# Minibinder swaps against a TIGR03085 family protein from Mycobacteriales

The target was a TIGR03085 family protein from Mycobacteriales, possibly one domain of a longer chain. The binder was a 67-residue minibinder. Structures and effects on binding alike were computed here; none was measured in an experiment.

Target sequence: MPWVRSFASLSEFFVHHEDVRRANRLGPRDDLTPALENALWRNVQRGSRFLSRRIDEVGLDIVWRGTQQRITVRTGDPVAELNGSPGELLLYLFGRQAAAQVAVSGPQAAVDAVRNARFGM

Starting design: SEEEERLLKELSKSFIEDLKKMPGVSEETIRRFSELSPKEALEVLKEAERNYPDNPVEGYEIVLRNR

Structure prediction before any mutation:
């Protein structure tokens, strides 16, 4: 499946490079082109349901910070929101929650469910 | 796709610049990384993280040396 392979290659390439960068005390990238940032966002859209599949009982929305672009990943009540740039959101969804600069908001039960969940492949 | 391939090359190029800034990374390691395809580079990074999780940069150099 070419699109599945394409998603995995770019996403894993980005995430594994960020693992090395964050281990060497580099922060979030400030050098992403619009094309790359949009591609990472598309991969957030494509992968977020699978990568967040272990969340139960609560809803989840994902927001590209500073834009009106929003994904309803799971419906539910209450709902937590992840807010960040596409690269940070992808990093969070791949289980690098401590390194990723993503805001988690919503009613406390939803926030706790997201914070306790194991994200990633 | 052609777009994804271009984007992977952009990321590879950016990562090479990051490597030049990291202490302890040799110029030979940078050269060898620049010769890898994006797919080869990804496999090296994944192997380094898997086998040397506490120091993936050093693991990266070991994995490249052994290829």
């Amino acid at each position: 499946m070419p699109w599945v392979r394409s998603f995995a290659s770019l996403s894993e390439f980005f995430v594994h490079h960020e693992d090395v960068r964050r281990a060497n005390r580099l922060g979030p990238r400030d050098d992403l082109t619009p094309a790359l940032e949009n591609a990472l966002w598309r991969n957030v859209q494509r992968g977020s349901r699978f990568l967040s599949r272990r969340i139960d009982e609560v809803g989840l929305d994902i927001v590209w910070r500073g834009t009106q672009q929003r994904i309803t990943v799971r419906t539910g009540d209450p709902v937590a929101e992840l807010n960040g740039s596409p690269g940070e959101l992808l990093l969070y969804l791949f289980g690098r929650q401590a390194a990723a600069q993503v805001a988690v908001s919503g009613p406390q039960a939803a926030v706790d469910a997201v914070r306790n969940a194991r994200f990633g492949m | 796709s052609e777009e994804e391939e271009r984007l992977l090359k952009e990321l590879s190029k950016s990562f090479i610049e990051d490597l030049k800034k990291m202490p302890g990374v040799s110029e030979e390691t940078i050269r060898r990384f620049s010769e890898l395809s994006p797919k080869e580079a990804l496999e090296v990074l994944k192997e380094a993280e898997r086998n040397y999780p506490d120091n993936p940069v050093e693991g990266y150099e070991i994995v490249l040396r052994n290829r």

The starting design laid two of its helices, helix 1 and helix 3, across a mostly helical face of the target. In helix 1, the binder's L7, L8, L11 and F15 formed a nonpolar stripe over the target's L10, F13, F14, A35, L36, H17 and V20. Charged residues flanked it: binder E3 paired with target R42, and binder D18 with target R21 and R29. From helix 3, binder L42 and L45 covered target F13, H16 and H17, while K46 paired with target E12. M22, in the loop after helix 1, touched target V20, R21 and N24. Each design below changed one or two binder residues of the baseline, meaning the best design up to that point.

1. The first design carried E4S, near the start of helix 1. It was predicted to bind about as well as the baseline, which stayed as it was. E4 had hydrogen-bonded to target S6 and to the backbone of target L10, and had also rested against S6. S4 kept only the hydrogen bond to S6. The contacts given up were probably worth little overall.

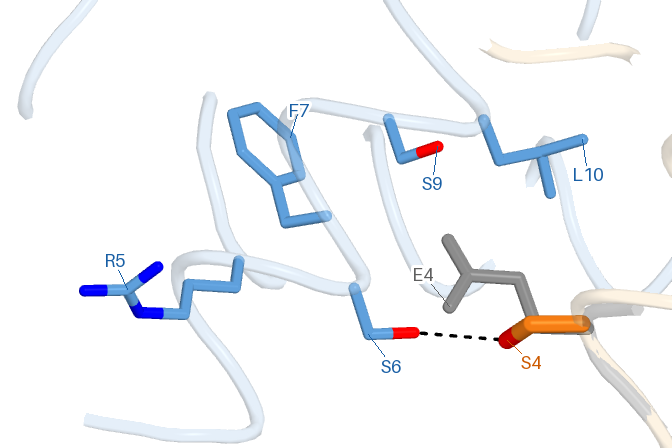
Close-up of E4S, with the old side chain in gray, the new one in orange and target residues, including S6 and L10, in blue. The close-ups each come from a single predicted structure, whose polar contacts are dashed; the text goes by what most predictions agree on, which may be fewer bonds.

2. The next swap was L45R, in the middle of helix 3. It brought a predicted loss, and the baseline was kept. L45 had sat against target H16 and H17; R45 still touched both and added a hydrogen bond to the backbone of H16. Elsewhere, binder D18 lost its salt bridge with target R29, and S14 its hydrogen bond to D31. A long, charged side chain probably suited this spot less than a compact nonpolar one.

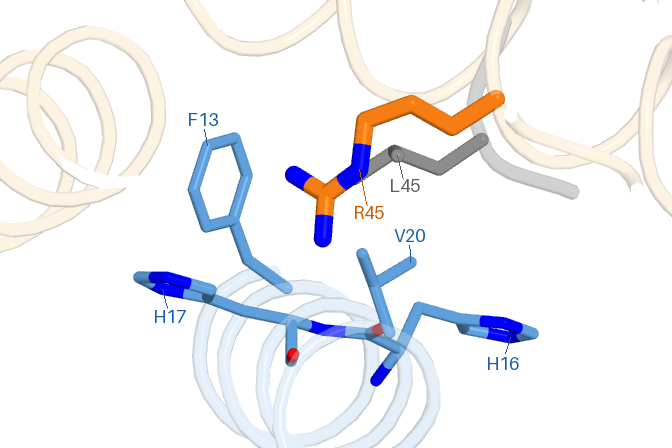
Close-up of L45R beside target F13, H16, H17 and V20.

3. Two helix 1 swaps were made together, L8K and D18F. The prediction was no real change, so neither was carried forward. K8 still lay along target L10 and F13, and gained contact with S9, including a hydrogen bond. F18 gave up the salt bridges D18 had made with target R21 and R29, but touched V20, R21, N24 and L26. With both changed at once, their separate effects could not be read.

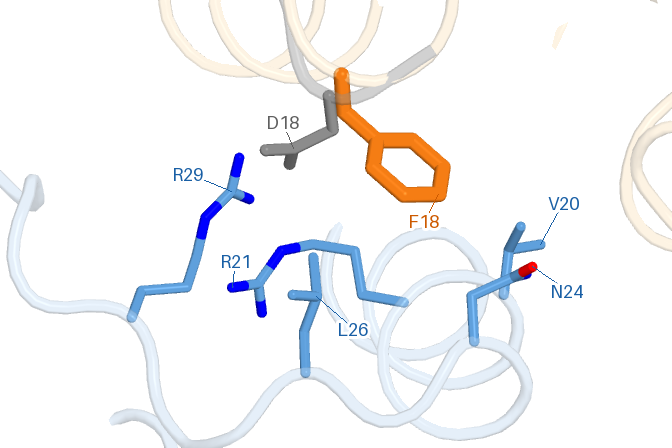
Close-up of D18F, made together with L8K, near target V20, R21, N24, L26 and R29.

4. This design paired L11W in helix 1 with L42F in helix 3. Binding was predicted to weaken, and the baseline stood. L11 had touched target F13, F14 and L36; W11 kept F13, lost the other two and picked up H17, with hydrogen bonds to H17 and to the backbone of F13. F42 no longer reached H16, and binder F15 lost V20. Added bulk may have disturbed the neighboring packing, but the pair was not separated.

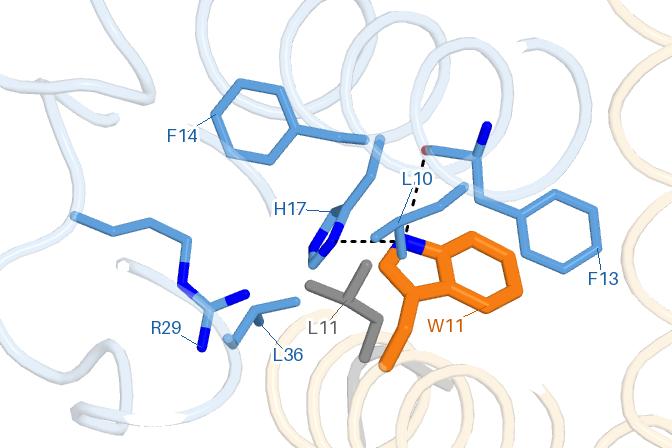
Close-up of L11W, made together with L42F, near target residues including F13, F14, H17 and L36.

5. D18F was then tried alone, close to the end of helix 1. Predicted binding was again level with the baseline, which did not change. The salt bridges from D18 to target R21 and R29 gave way to contacts between F18 and target V20, R21, N24 and L26, while binder M22 lost its touch on V20. The new nonpolar contact probably made up for the lost charge pairing.

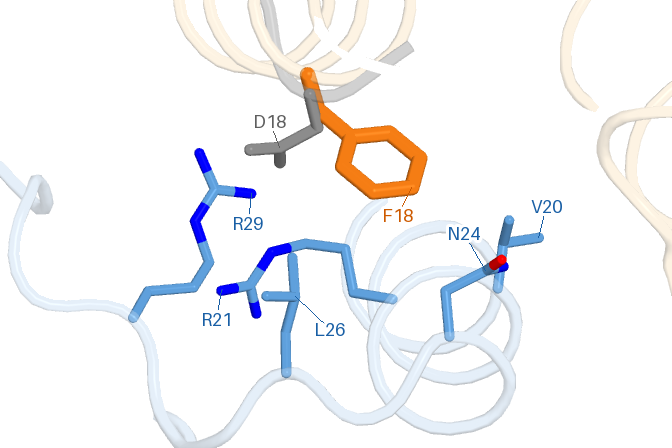
Close-up of D18F as a single swap, with target V20, R21, N24, L26 and R29.

6. Position 4 came up again, this time as E4V. The result was a predicted gain, and V4 became part of the baseline. E4's hydrogen bonds to target S6 and to the backbone of target L10 disappeared, and the binder's new V4 settled against the target's own V4. Binder S12 also lost contact with F13. A small nonpolar side chain probably matched its valine neighbor better than a charged one had, whereas serine offered no such contact.

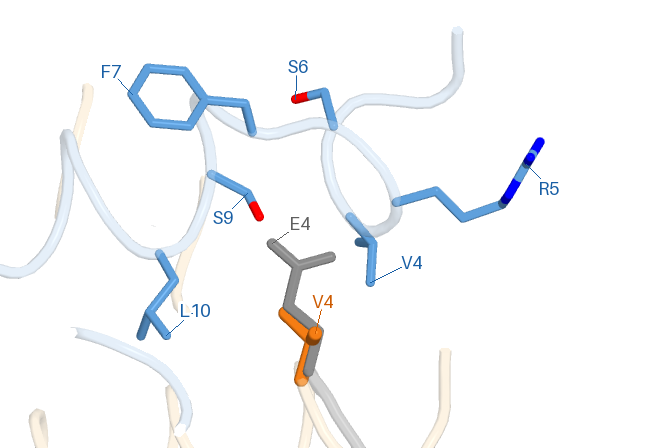
Close-up of E4V near target residues including V4, S6 and L10.

7. D18F was repeated on the new baseline. Once more there was no predicted difference worth the name, and D18 was retained. Here D18 had been paired with target R21 alone. F18 touched V20, R21, N24 and L26, binder A41 gained contact with F13, and binder F15 and M22 lost R21 and V20 respectively. As before, nonpolar contact seemed to stand in for charge.

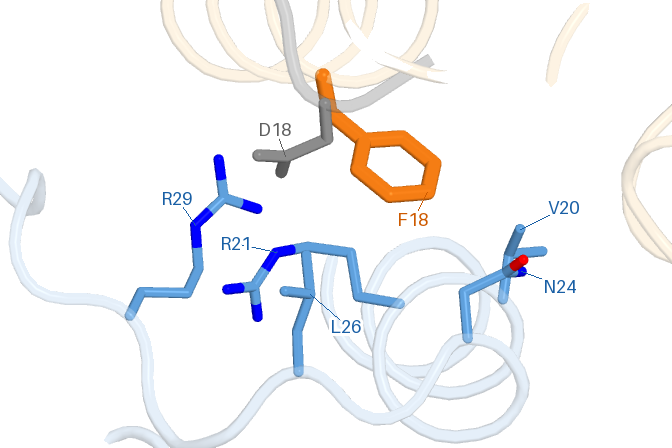
Close-up of D18F on the updated baseline, with target V20, R21, N24, L26 and R29.

8. S1A, at the very start of the chain, was combined with F15A in helix 1. This gave a predicted loss, and neither swap was kept. S1 had been only loosely near target V4 and R5, and A1 held no steady contact. F15 had covered target H17, V20 and R21; A15 reached only F13 and H17. The shrunken side chain at 15 is the likelier cause, though the two swaps were never tested apart.

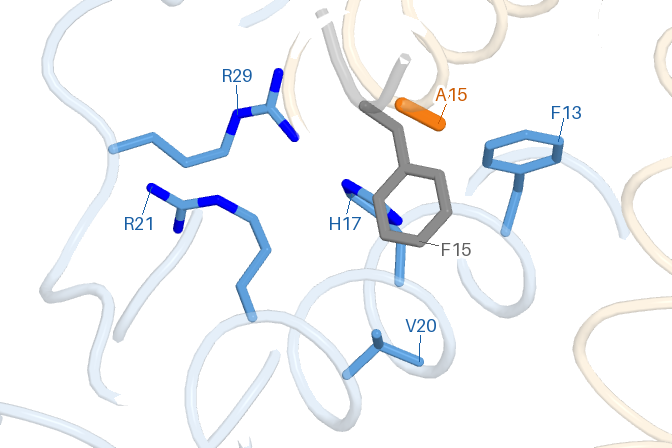
Close-up of F15A, made together with S1A, near target F13, H17, V20, R21 and R29.

9. In the loop after helix 1, M22L was tried. It was a predicted gain, and L22 joined the baseline. The swap itself traded contact with target V20 and N24 for contact with N24 alone. Elsewhere, binder L8 gained S9, L11 gained L10 and S12 regained F13, while S14 lost its hydrogen bond to D31 and D18 lost L26. These mixed contacts do not clearly explain the improvement.

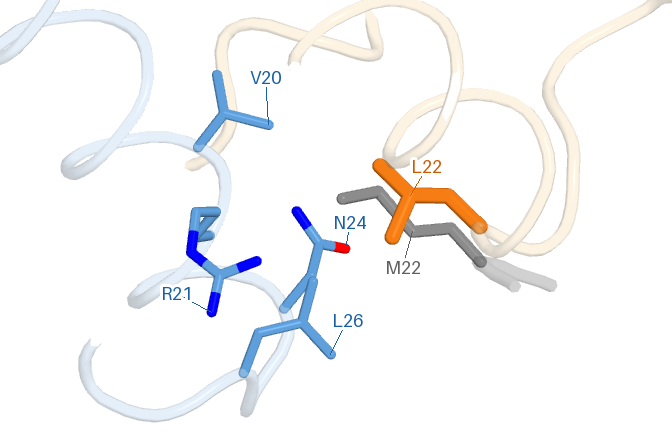
Close-up of M22L near target V20, R21, N24 and L26.

10. D54N altered a loop residue near the end of helix 3. Predicted binding held steady, and D54 remained. It had only grazed target A23, and N54 had no lasting contact at all. Losing a charge probably mattered little where the target was hardly touched.

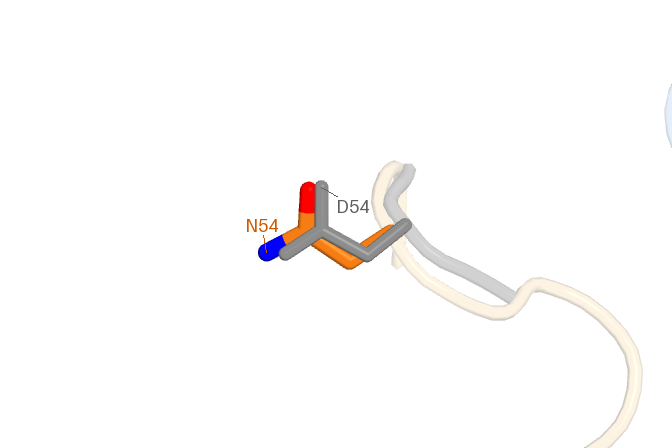
Close-up of D54N, where no target residue is close enough to be drawn.

11. Two helix 1 positions changed together: L11Q and F15L. The pair gave a predicted gain, and both entered the baseline. Q11 kept contact with target F13 and L36, dropped L10 and F14, and added a hydrogen bond to R29. L15 held F13 and H17 but gave up V20. Binder S14 regained its hydrogen bond to D31. Glutamine's polar end probably suited the nearby arginine, but the gain cannot be divided between the two swaps.

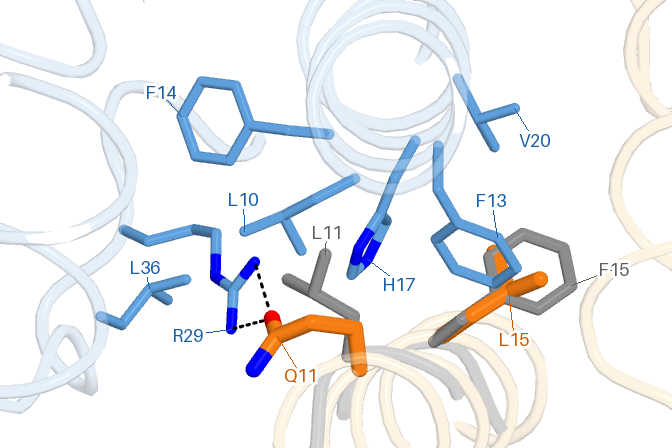
Close-up of L11Q and F15L near target residues including F13, H17, R29 and L36.

12. L15M and D18F were introduced as a pair. The outcome was a predicted loss, and the baseline held. M15 kept target F13 and H17 and also reached V20. F18 touched V20, R21 and L26 but lost D18's salt bridge with R21 and hydrogen bond to H17. Binder S14 lost D31, and L22 lost L26. D18F alone had been neutral on earlier baselines, so the cause may lie with M15 or with the combination.

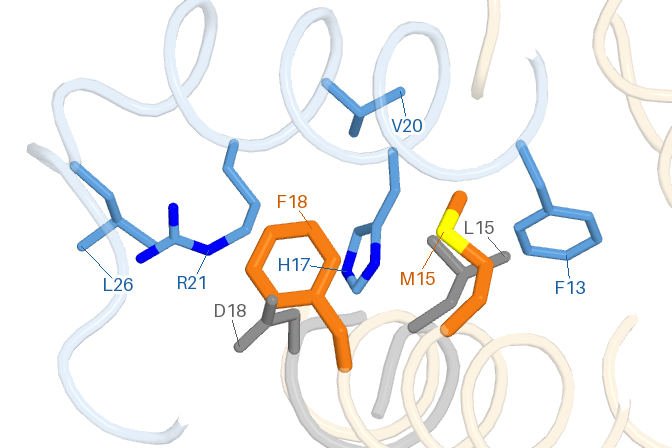
Close-up of L15M and D18F near target F13, H17, V20, R21 and L26.

13. E5K reversed a charge near the start of helix 1. Predicted binding did not noticeably move, and E5 stayed. Both side chains only skimmed target V4. With no charged partner in contact, the reversal probably had little to act on.

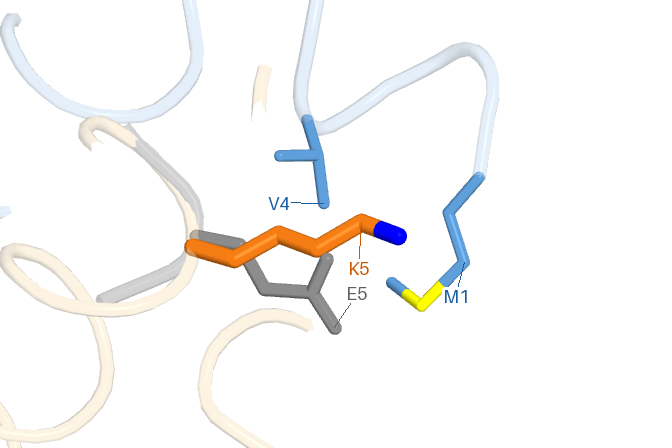
Close-up of E5K near target M1 and V4.

14. L15Y placed an aromatic ring back at position 15. It was a predicted loss, and L15 was kept. Y15 touched target F13 and H17, as leucine had, and V20 as well. Yet binder L22 lost L26, and L42 lost H16. The larger side chain, with its polar hydroxyl, probably fitted this nonpolar spot less well than leucine.

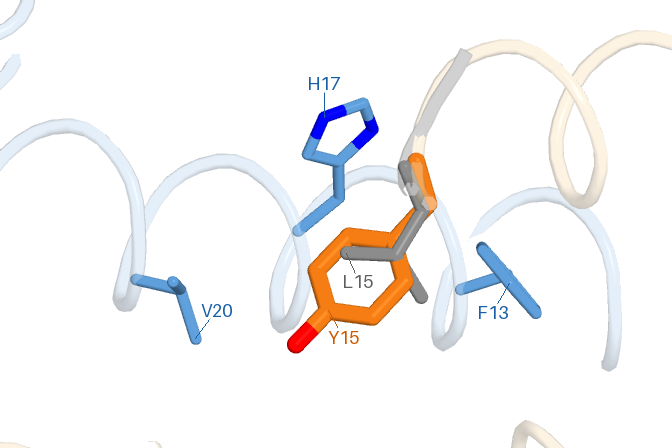
Close-up of L15Y near target F13, H17 and V20.

15. L7M in helix 1 was joined by L45Y in helix 3. This was a large predicted loss, and both were dropped. M7 kept target L10, A35 and L36 and added A39; Y45 kept H16 and added F13. However, binder L42 and K46 both lost contact with H16. The bulkier tyrosine may have displaced these neighbors, but the swaps were not separated.

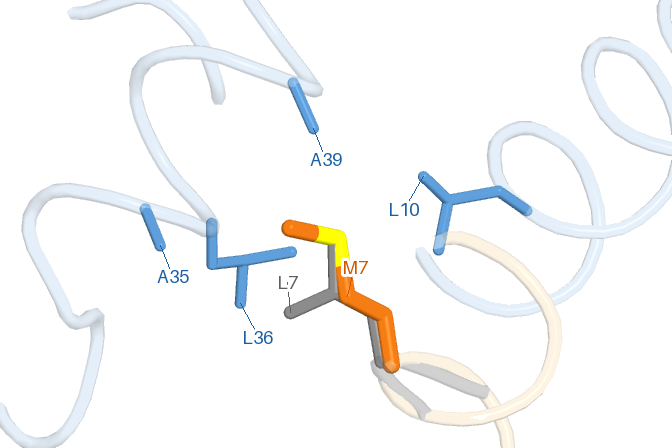
Close-up of L7M, made together with L45Y, near target L10, A35, L36 and A39.

16. Q11E put a negative charge at position 11. Predicted binding matched the baseline, and Q11 was retained. E11 formed a salt bridge with target R29 and a hydrogen bond to H17, but lost L36. Binder S14 lost its hydrogen bond to D31, and N55 its bond to N24. The new charge pairing was probably offset by these losses.

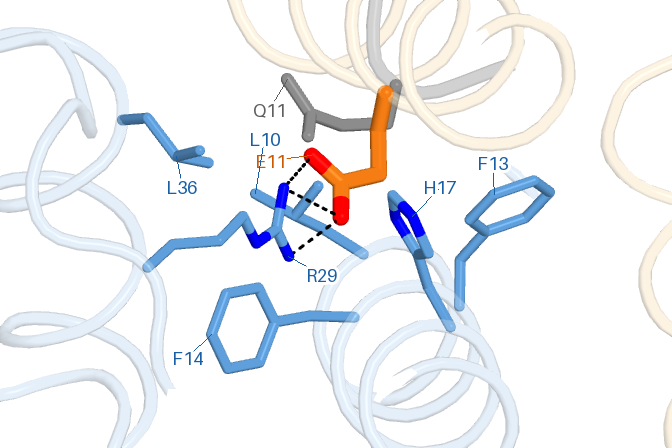
Close-up of Q11E near target residues including F13, H17, R29 and L36.

17. L15T tested a smaller, more polar side chain at position 15. Binding was predicted to suffer, and L15 stayed. T15 still touched target F13 and H17, but binder Q11 lost F13 and L36 while gaining a hydrogen bond to H17, and S14 lost its bond to R29. Threonine probably offered too little nonpolar surface here.

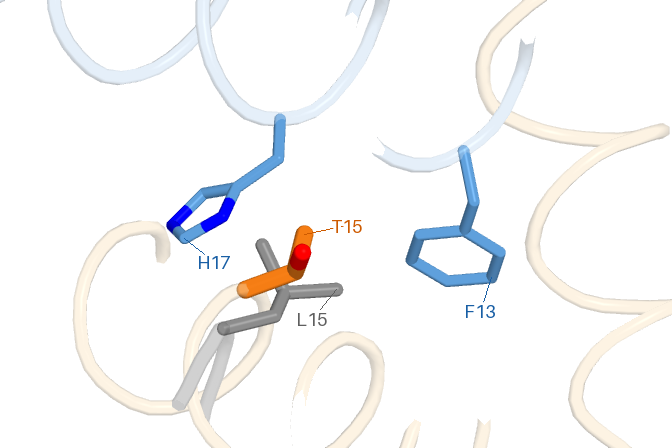
Close-up of L15T near target F13 and H17.

18. P56Y changed a residue at the start of helix 4. The prediction was a tie with the baseline, which was left alone. P56 had only brushed target A23, whereas Y56 lay against D19, V20 and A23. Binder E49 and Y60 also gained contacts, while N55 lost its hydrogen bond to N24. The contacts do not show why so much added surface brought no benefit.

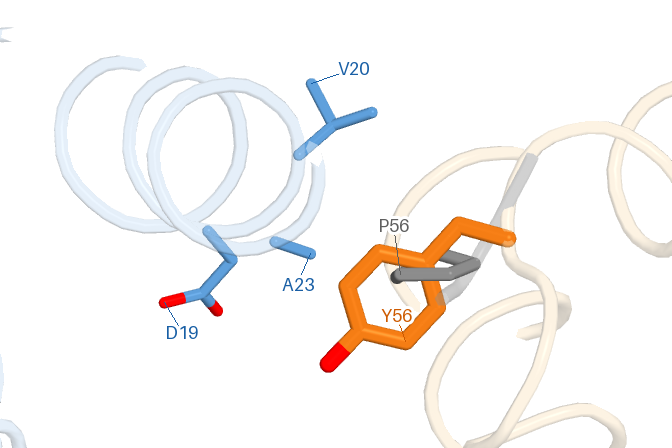
Close-up of P56Y near target D19, V20 and A23.

The best design overall was therefore the baseline reached with L11Q and F15L. It carried four swaps from the start, E4V, L11Q, F15L and M22L, and showed a large predicted gain over the starting design.

Final design: SEEVERLLKEQSKSLIEDLKKLPGVSEETIRRFSELSPKEALEVLKEAERNYPDNPVEGYEIVLRNR

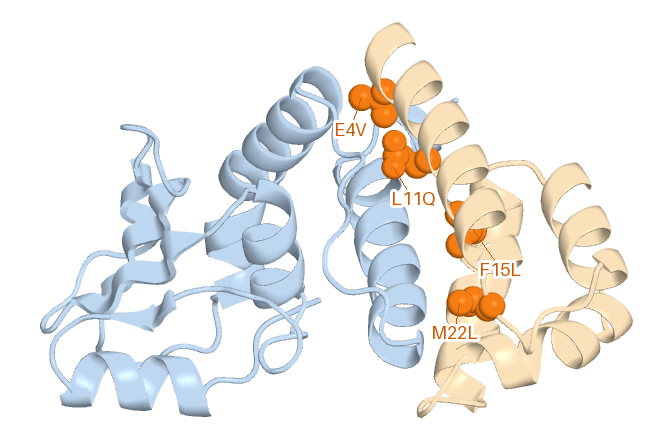
The whole final complex, with the target in pale blue, the binder in pale orange and the side chains that differ from the start as orange spheres.

What this target wants from a binder, as far as the predictions go, is a nonpolar stripe on helix 1, backed by helix 3 and edged with well-placed polar groups. At position 4, they favored a small nonpolar side chain facing target V4 over glutamate; serine was no better than glutamate. At 15, they favored leucine over target F13 and H17. Tyrosine and threonine each lost ground alone, while alanine and methionine did so only in pairs. Position 11 accepted glutamine or glutamate near target R29; tryptophan there failed alongside another swap, and glutamine's own share of its gain is unknown.

On helix 3, the predictions favored leucine at 45, against target H16. Arginine weakened predicted binding there, and tyrosine was part of the worst result, together with L7M. Leucine at 22 was favored over methionine, for reasons the contacts leave open. At 18, aspartate and phenylalanine were interchangeable when swapped alone, so either charge pairing with target R21 or nonpolar contact seemed to serve. Positions 5, 54 and 56 had little predicted influence. The main things to avoid are extra bulk or polarity at 15 and a charged side chain at 45; a contact gained there did not ensure better predicted binding.